Student: The target's very first residue, a methionine, lies in a strand that pairs with the binder. What are these proteins?

Tutor: The target is a GNAT family N-acetyltransferase from Brevibacillus laterosporus, and its partner is a 78-residue minibinder. Every structure and binding effect here is predicted, not measured.

Student: I have this target sequence: MLVALDGDVIAAVLRFYPKKSTQTISLYQFAVAKNYRGKGLLYTMLQNFGNYPIEVLCPIQGSLNTYYSIKGWQCKGQNKGCNLWQWSVGATCR

The starting binder, our first template, is: GPPPLNLKLVLVPEDEEEAEDGEVVELYQIGAGGDVRPERISARRRRRILRQARAFLAAMAKEPPGDDAAVAAAPPPD

Backbone model:
């Protein structure tokens, strides 16, 4: 897991695994502490994976689908009742 | 001038069998000039961080997301 620390205080935690088949990082749990929200900390942490795209699965009826859409994640399709959202550093359409 | 967020990133293996005291864990520093800056920490501190991180995630995941454990319960605000 990847942990952001402010001294002894946890600011954020990500749990992930690399998917070698697609050369992506699957992010399956994350949280940002209330006092550290609104600062882009999640995305700063994601940049430490280099150019690997980041994937999340979100249930189709989940409230986070709106969040991923607003933040510019790309919906890559649906699988087993979840949307697959993808983000990458400097994501552009060209 | 005002400092940016000056946070340390710790990559913590979730392997419970461990690491003895003095094992090196990579740390990354956010904001203060940007790049990877490996720093040694004890295996005891690494294990403590792992326990704290797991407790933090459990506290943030008050509502279970059903069978979908792939996404955290506490989304970041803007």
């Amino acid at each position: 897991m990847l942990v952001a620390l402010d001294g002894d205080v946890i600011a954020a935690v990500l749990r992930f695994y690399p998917k070698k088949s697609t050369q992506t990082i699957s992010l399956y749990q994350f949280a940002v502490a209330k006092n550290y929200r609104g600062k882009g900390l999640l995305y700063t942490m994601l940049q430490n994976f280099g150019n690997y795209p980041i994937e999340v699965l979100c249930p189709i009826q989940g409230s986070l689908n709106t969040y991923y859409s607003i933040k510019g994640w790309q919906c890559k399709g649906q699988n087993k009742g979840c949307n697959l959202w993808q983000w990458s550093v400097g994501a552009t359409c060209r | 001038g005002p400092p940016p967020l000056n946070l340390k990133l710790v990559l913590v293996p979730e392997d419970e069998e461990e690491a003895e005291d003095g094992e090196v864990v990579e740390l990354y520093q956010i904001g203060a000039g940007g790049d990877v800056r490996p720093e040694r920490i004890s295996a005891r501190r690494r294990r403590r961080i792992l326990r704290q991180a797991r407790a933090f995630l459990a506290a943030m995941a008050k509502e279970p997301p059903g069978d979908d454990a792939a996404v955290a319960a506490a989304p970041p605000p803007d």

Step one is L9Q. The binder's Leu9, in its first strand, rests against target Ala4 and Met45. What happens?

Tutor: Predicted affinity increases, making this the template. Gln9 keeps both contacts and hydrogen-bonds to target Asn48, probably because its amide suits that polar neighbor.

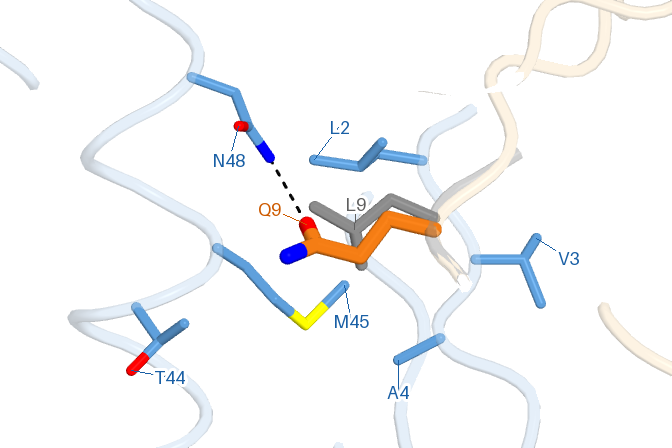
L9Q near target Ala4, Met45 and Asn48, with the old side chain gray, the new one orange and the target blue. The close-ups each come from a single predicted structure, whose polar contacts are dashed; the discussion ignores those that don't recur across predictions.

Student: Next come N6H, A53G and A70I. Helix residue Ala53 touches target Met1 and Val13; the two loop residues have no steady partners.

Tutor: The design is predicted to bind more tightly, and all three carry forward. His6 finds no partner, Gly53 loosens its contacts, and Ile70 grazes the target around Phe30 and Arg37. These contacts don't explain the gain.

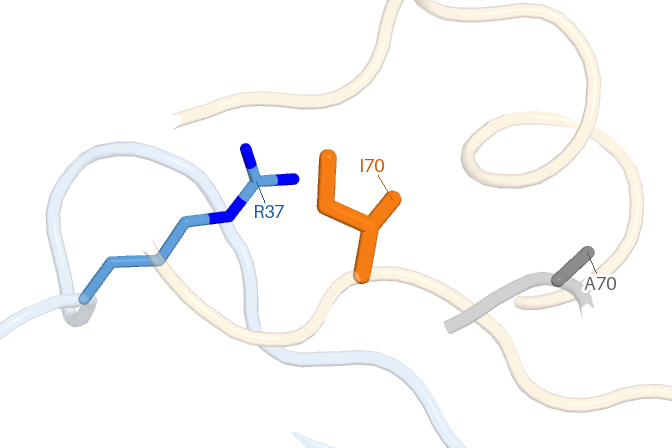
A70I near target Arg37, with the old binder overlaid on the new pose.

Student: What about K8R? Loop residue Lys8 makes a backbone hydrogen bond with target Leu5.

Tutor: Predicted affinity holds steady, as does the template. Arg8 keeps that bond, which uses no side-chain atoms.

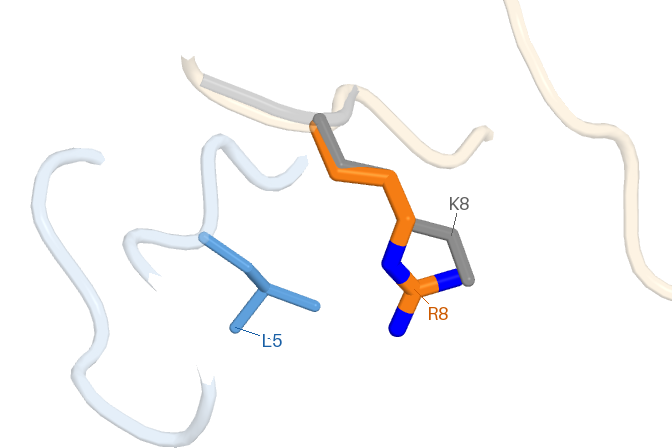
K8R beside target Leu5.

Student: And K8H, L11M, R54S and A72Y together? On the target, Lys8 bonds to Leu5, Leu11 touches Leu2 and Phe16, Arg54 sits near like-charged Arg15, and Ala72 touches Phe30.

Tutor: Predicted affinity decreases sharply. The binder shifts: His8 loses the backbone bond, Met11 meets target Phe49, and Tyr72 meets target Gln29. Disrupted strand pairing may outweigh any relief of charge repulsion.

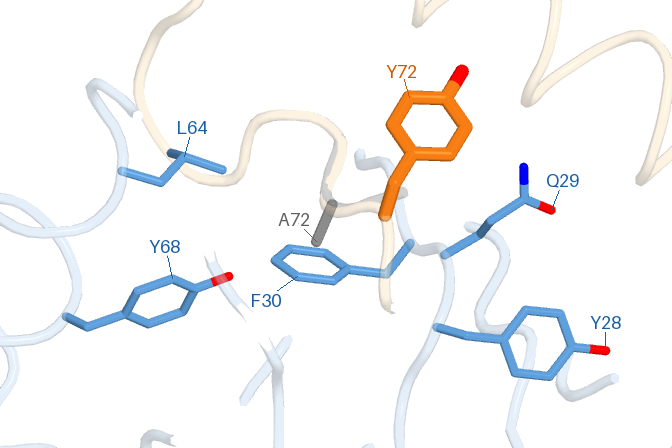
A72Y near target Gln29 and Phe30.

Student: How about K8F, G33A, F56A and P77H? Helix residue Phe56 covers target Ile10, Ala12, Val13, Ala31 and Ala33. Lys8 bonds to target Leu5, Pro77 touches target Tyr17, and Gly33 is free.

Tutor: That combination is predicted to bind far more weakly. Phe8 keeps the backbone bond, but His77 loses contact and Ala56 only brushes target Ala31. Uncovering the hydrophobic patch is a likely cause, though untested alone.

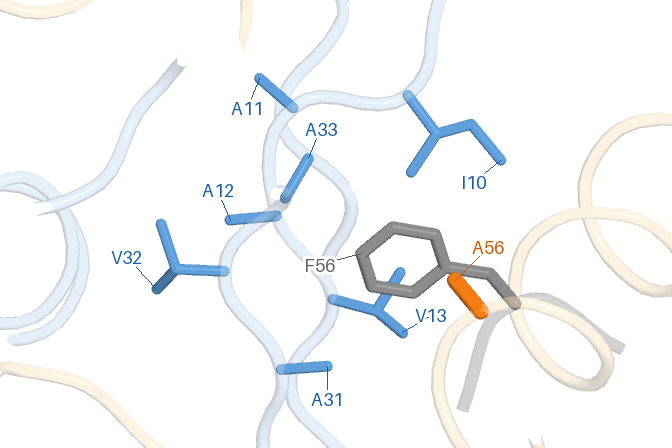
F56A near target Ile10, Val13 and Ala31.

Student: Does A74G matter? This loop alanine bonds through its backbone to target Tyr28.

Tutor: Predicted affinity is essentially unchanged, so the template keeps alanine. Glycine makes the same bond, suggesting the methyl group adds little.

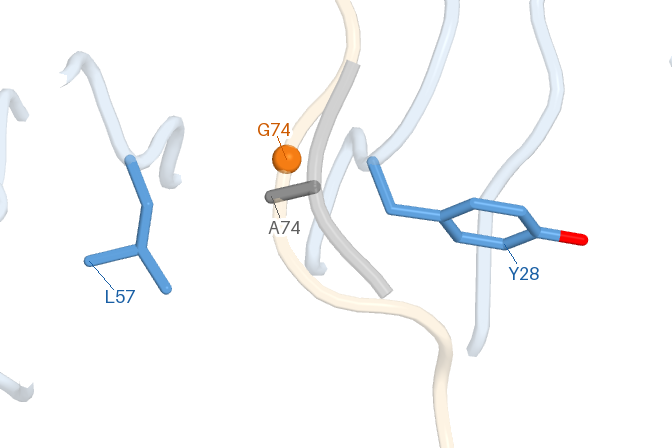
A74G beside target Tyr28 and Leu57.

Student: Take H6M, Q9N, F56G and L57M. His6 is free, Gln9 bonds to target Asn48, Phe56 covers its patch, and binder Leu57 touches target Val13, Arg15 and Gln29 through Ala31.

Tutor: There is a large decrease in predicted affinity. The shorter Asn9 loses the hydrogen bond, Gly56 has no steady contact, and Met57 reaches fewer residues. Each loss could contribute.

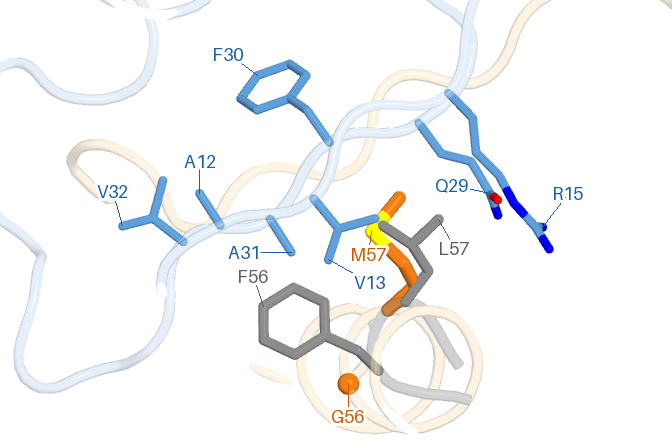
L57M and F56G near target Val13, Phe30 and Ala31.

Student: What of L50I, R54G, F56D and L57F, all in the binder's helix? Leu50 touches target Met1, Arg54 neighbors target Arg15, and Phe56 and Leu57 share the surface around target Val13.

Tutor: Predicted affinity decreases steeply. Ile50 retains its contact, but Asp56 hardly reaches the target and Phe57 loses target Val13 and Arg15. A carboxylate probably suits this greasy patch poorly.

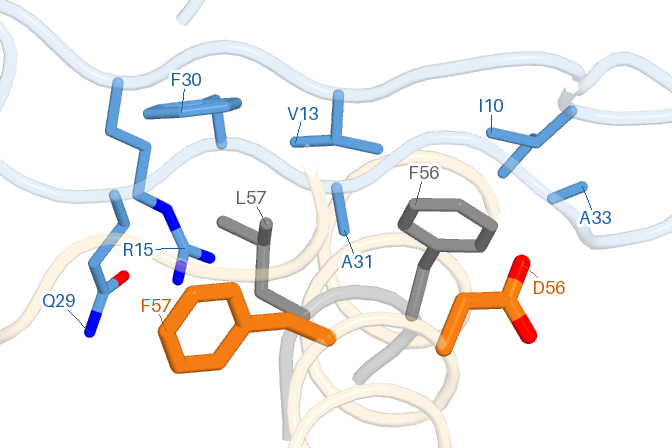
L57F and F56D near target Ile10, Val13 and Phe30.

Student: Then E63Q, D68E and V71A, all in loop positions? Glu63 forms a salt bridge with target Arg37, Asp68 bonds to target Gly38's backbone, and Val71 skims target Phe30.

Tutor: Predicted affinity stays level, and the template stands. Both polar interactions disappear, while Glu68 leans on target Arg37. Water may compete for these bonds, limiting their worth.

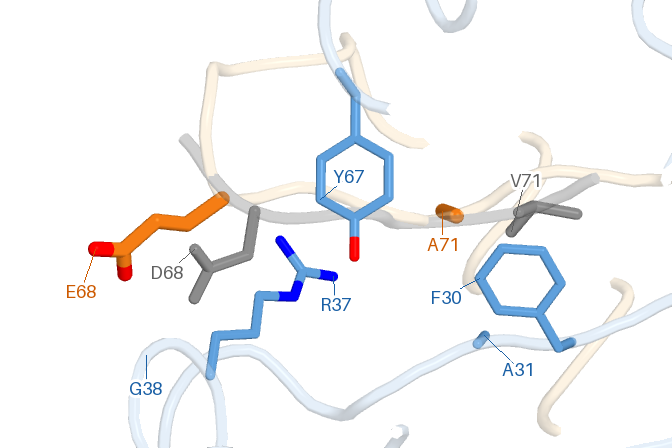
D68E and V71A near target Phe30, Arg37 and Gly38.

Student: Consider L5I, L7M, K8G and E14S. Binder Leu5 and Leu7 touch target Tyr36, with Leu7 also on Asp6 and Leu41. Lys8 has its backbone bond, and Glu14 pairs with target Arg15.

Tutor: This design is predicted to bind much more weakly. The pose moves, Met7 lands on target Ile25 and Phe49, and Gly8 and Ser14 lose contact. Gln9's bond goes too. The replaced residues may collectively hold the strand in register.

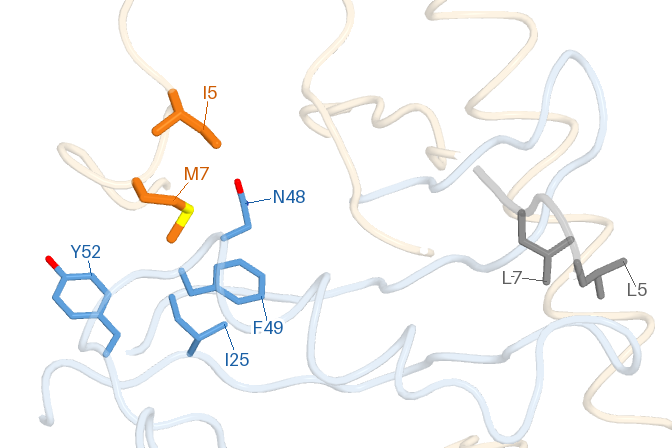
L7M and L5I near target Ile25, Asn48 and Phe49, with the old binder overlaid on the new pose.

Student: And F56Y alone, where phenylalanine covers that hydrophobic patch?

Tutor: Predicted affinity decreases. Tyr56 keeps target Ala31 and Ala33 but loses Ile10, Ala12 and Val13. The hydroxyl presumably makes the ring harder to bury.

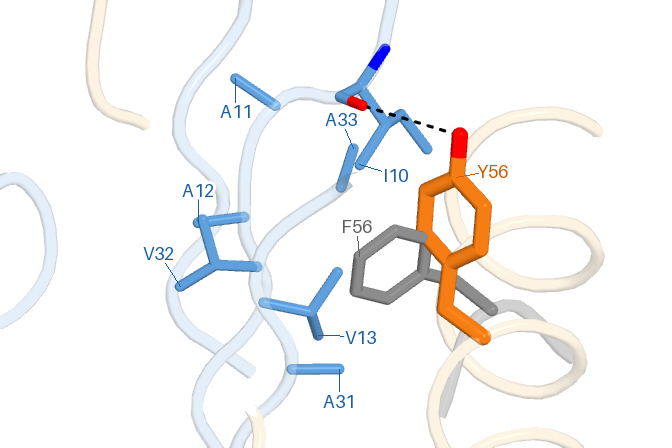
F56Y near target Ile10, Ala12, Val13 and Ala31.

Student: Suppose F56Y joins K8R, V10R and V12I. Besides Phe56's packing, the old residues supply backbone bonds to target Leu5, Val3 and Met1, respectively.

Tutor: The binder is predicted to bind more weakly. It shifts, and all three bonds vanish. Tyr56 bonds to target Ala33's backbone, which apparently cannot make up for the lost pairing and packing.

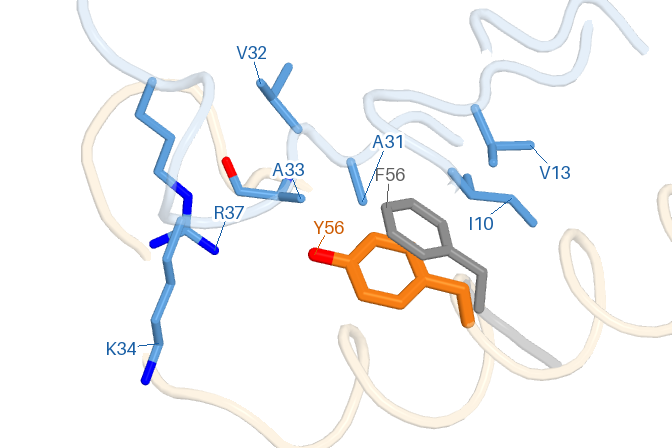
F56Y near target Ala31 and Ala33.

Student: What about Q9L, G53A, I70A and A74F? Gln9 bonds to target Asn48, Gly53 and Ile70 make glancing contacts, and Ala74 bonds to target Tyr28.

Tutor: Predicted affinity decreases here. Phe74 adds packing on target Tyr28 and Val56 through Cys58, Ala53 touches target Val13, and Ala70 bonds to target Val32. However, Leu9 cannot make glutamine's hydrogen bond, which may matter more.

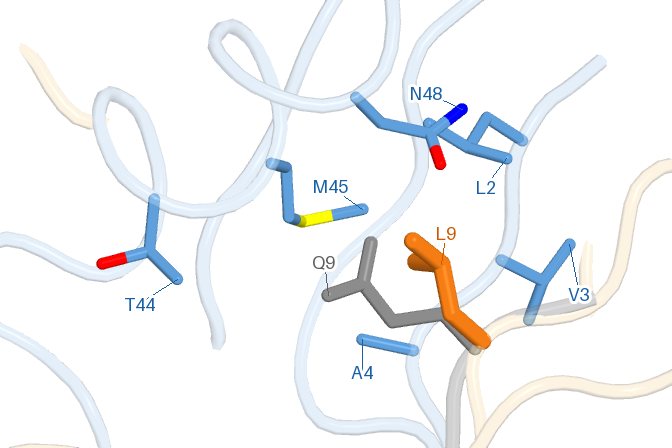
Q9L near target Leu2, Ala4, Met45 and Asn48.

Student: Now K8R, P38R, Q52R and A72H. Lys8 bonds to target Leu5, Pro38 is free, helix residue Gln52 grazes target Ile10, and Ala72 touches target Phe30.

Tutor: Predicted affinity increases, and all four enter the template. His72 nestles among target Tyr28, Phe30, Cys58 and Leu64, hydrogen-bonding to Tyr68 and the backbones of Phe30 and Leu57. Arg8 and Arg52 bond to the backbones of target Gly7 and Asp8, respectively; Arg38 stays free. Histidine's polar ring plausibly helps, but no swap can take sole credit.

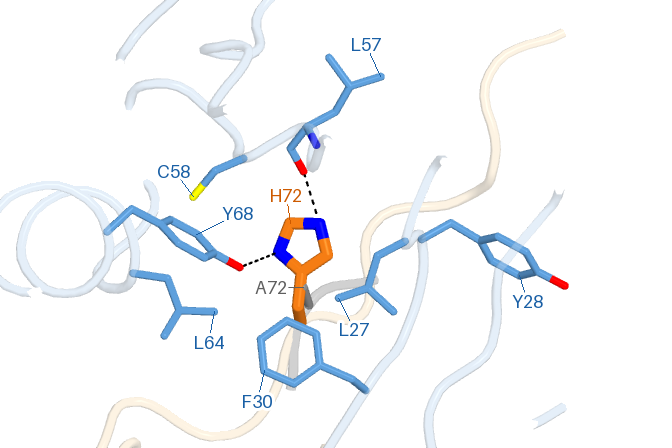
A72H among target Tyr28, Phe30, Leu64 and Tyr68.

Student: How do Q9L, I41V and R45E fare? Only Gln9 has steady partners: target Ala4, Met45 and Asn48.

Tutor: They are predicted to make the design bind more weakly. Leu9 retains only Ala4, and binder Leu5 loses bonds to target Lys39 and Thr44. Val41 and Glu45 remain free, so suspicion falls on position 9.

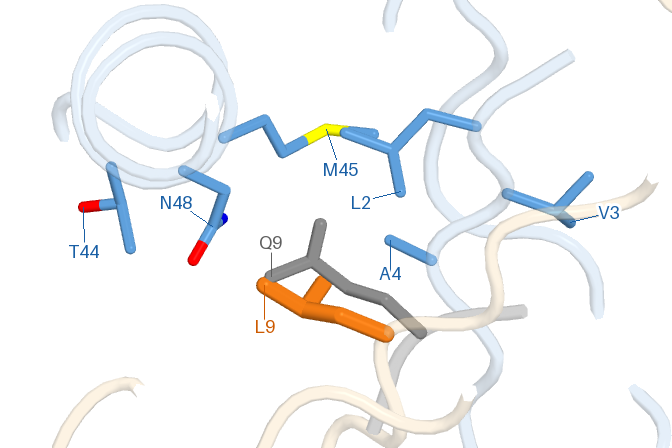
Q9L near target Ala4, Met45 and Asn48.

Student: And Q9L by itself, replacing that same glutamine?

Tutor: Predicted affinity decreases greatly. Leu9 touches target Ala4 and Met45, but the Asn48 bond and binder Leu5's bonds are gone. The glutamine may help position the neighboring loop. Why the drop exceeds the previous step's is unclear.

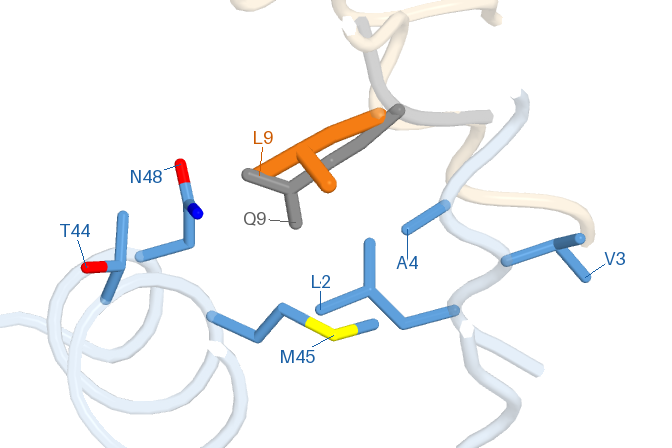
Q9L beside target Ala4, Thr44, Met45 and Asn48.

Student: Which design is best overall?

Tutor: The template carrying N6H, K8R, L9Q, P38R, Q52R, A53G, A70I and A72H, predicted to bind far more tightly than the start: GPPPLHLRQVLVPEDEEEAEDGEVVELYQIGAGGDVRRERISARRRRRILRRGRAFLAAMAKEPPGDDAIVHAAPPPD

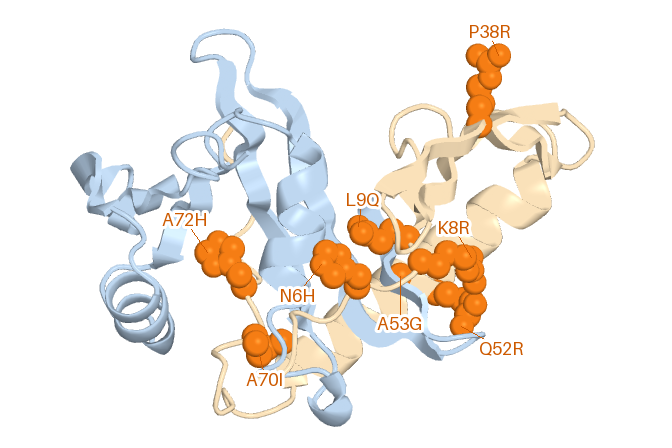
The final complex, with the target pale blue, the binder pale orange and changed side chains as orange spheres.

Student: So what does this target want?

Tutor: The predictions favor a binder strand paired through positions 8, 10 and 12 with the target's first strand, glutamine at 9 reaching target Asn48, and phenylalanine at 56 covering the hydrophobic patch. With evidence only from grouped swaps, they also favor leucines at binder positions 7 and 57, histidine at 72 and arginines at 8 and 52. They disfavor leucine at 9, small or polar side chains at 56, and combinations that disturb the strand pairing.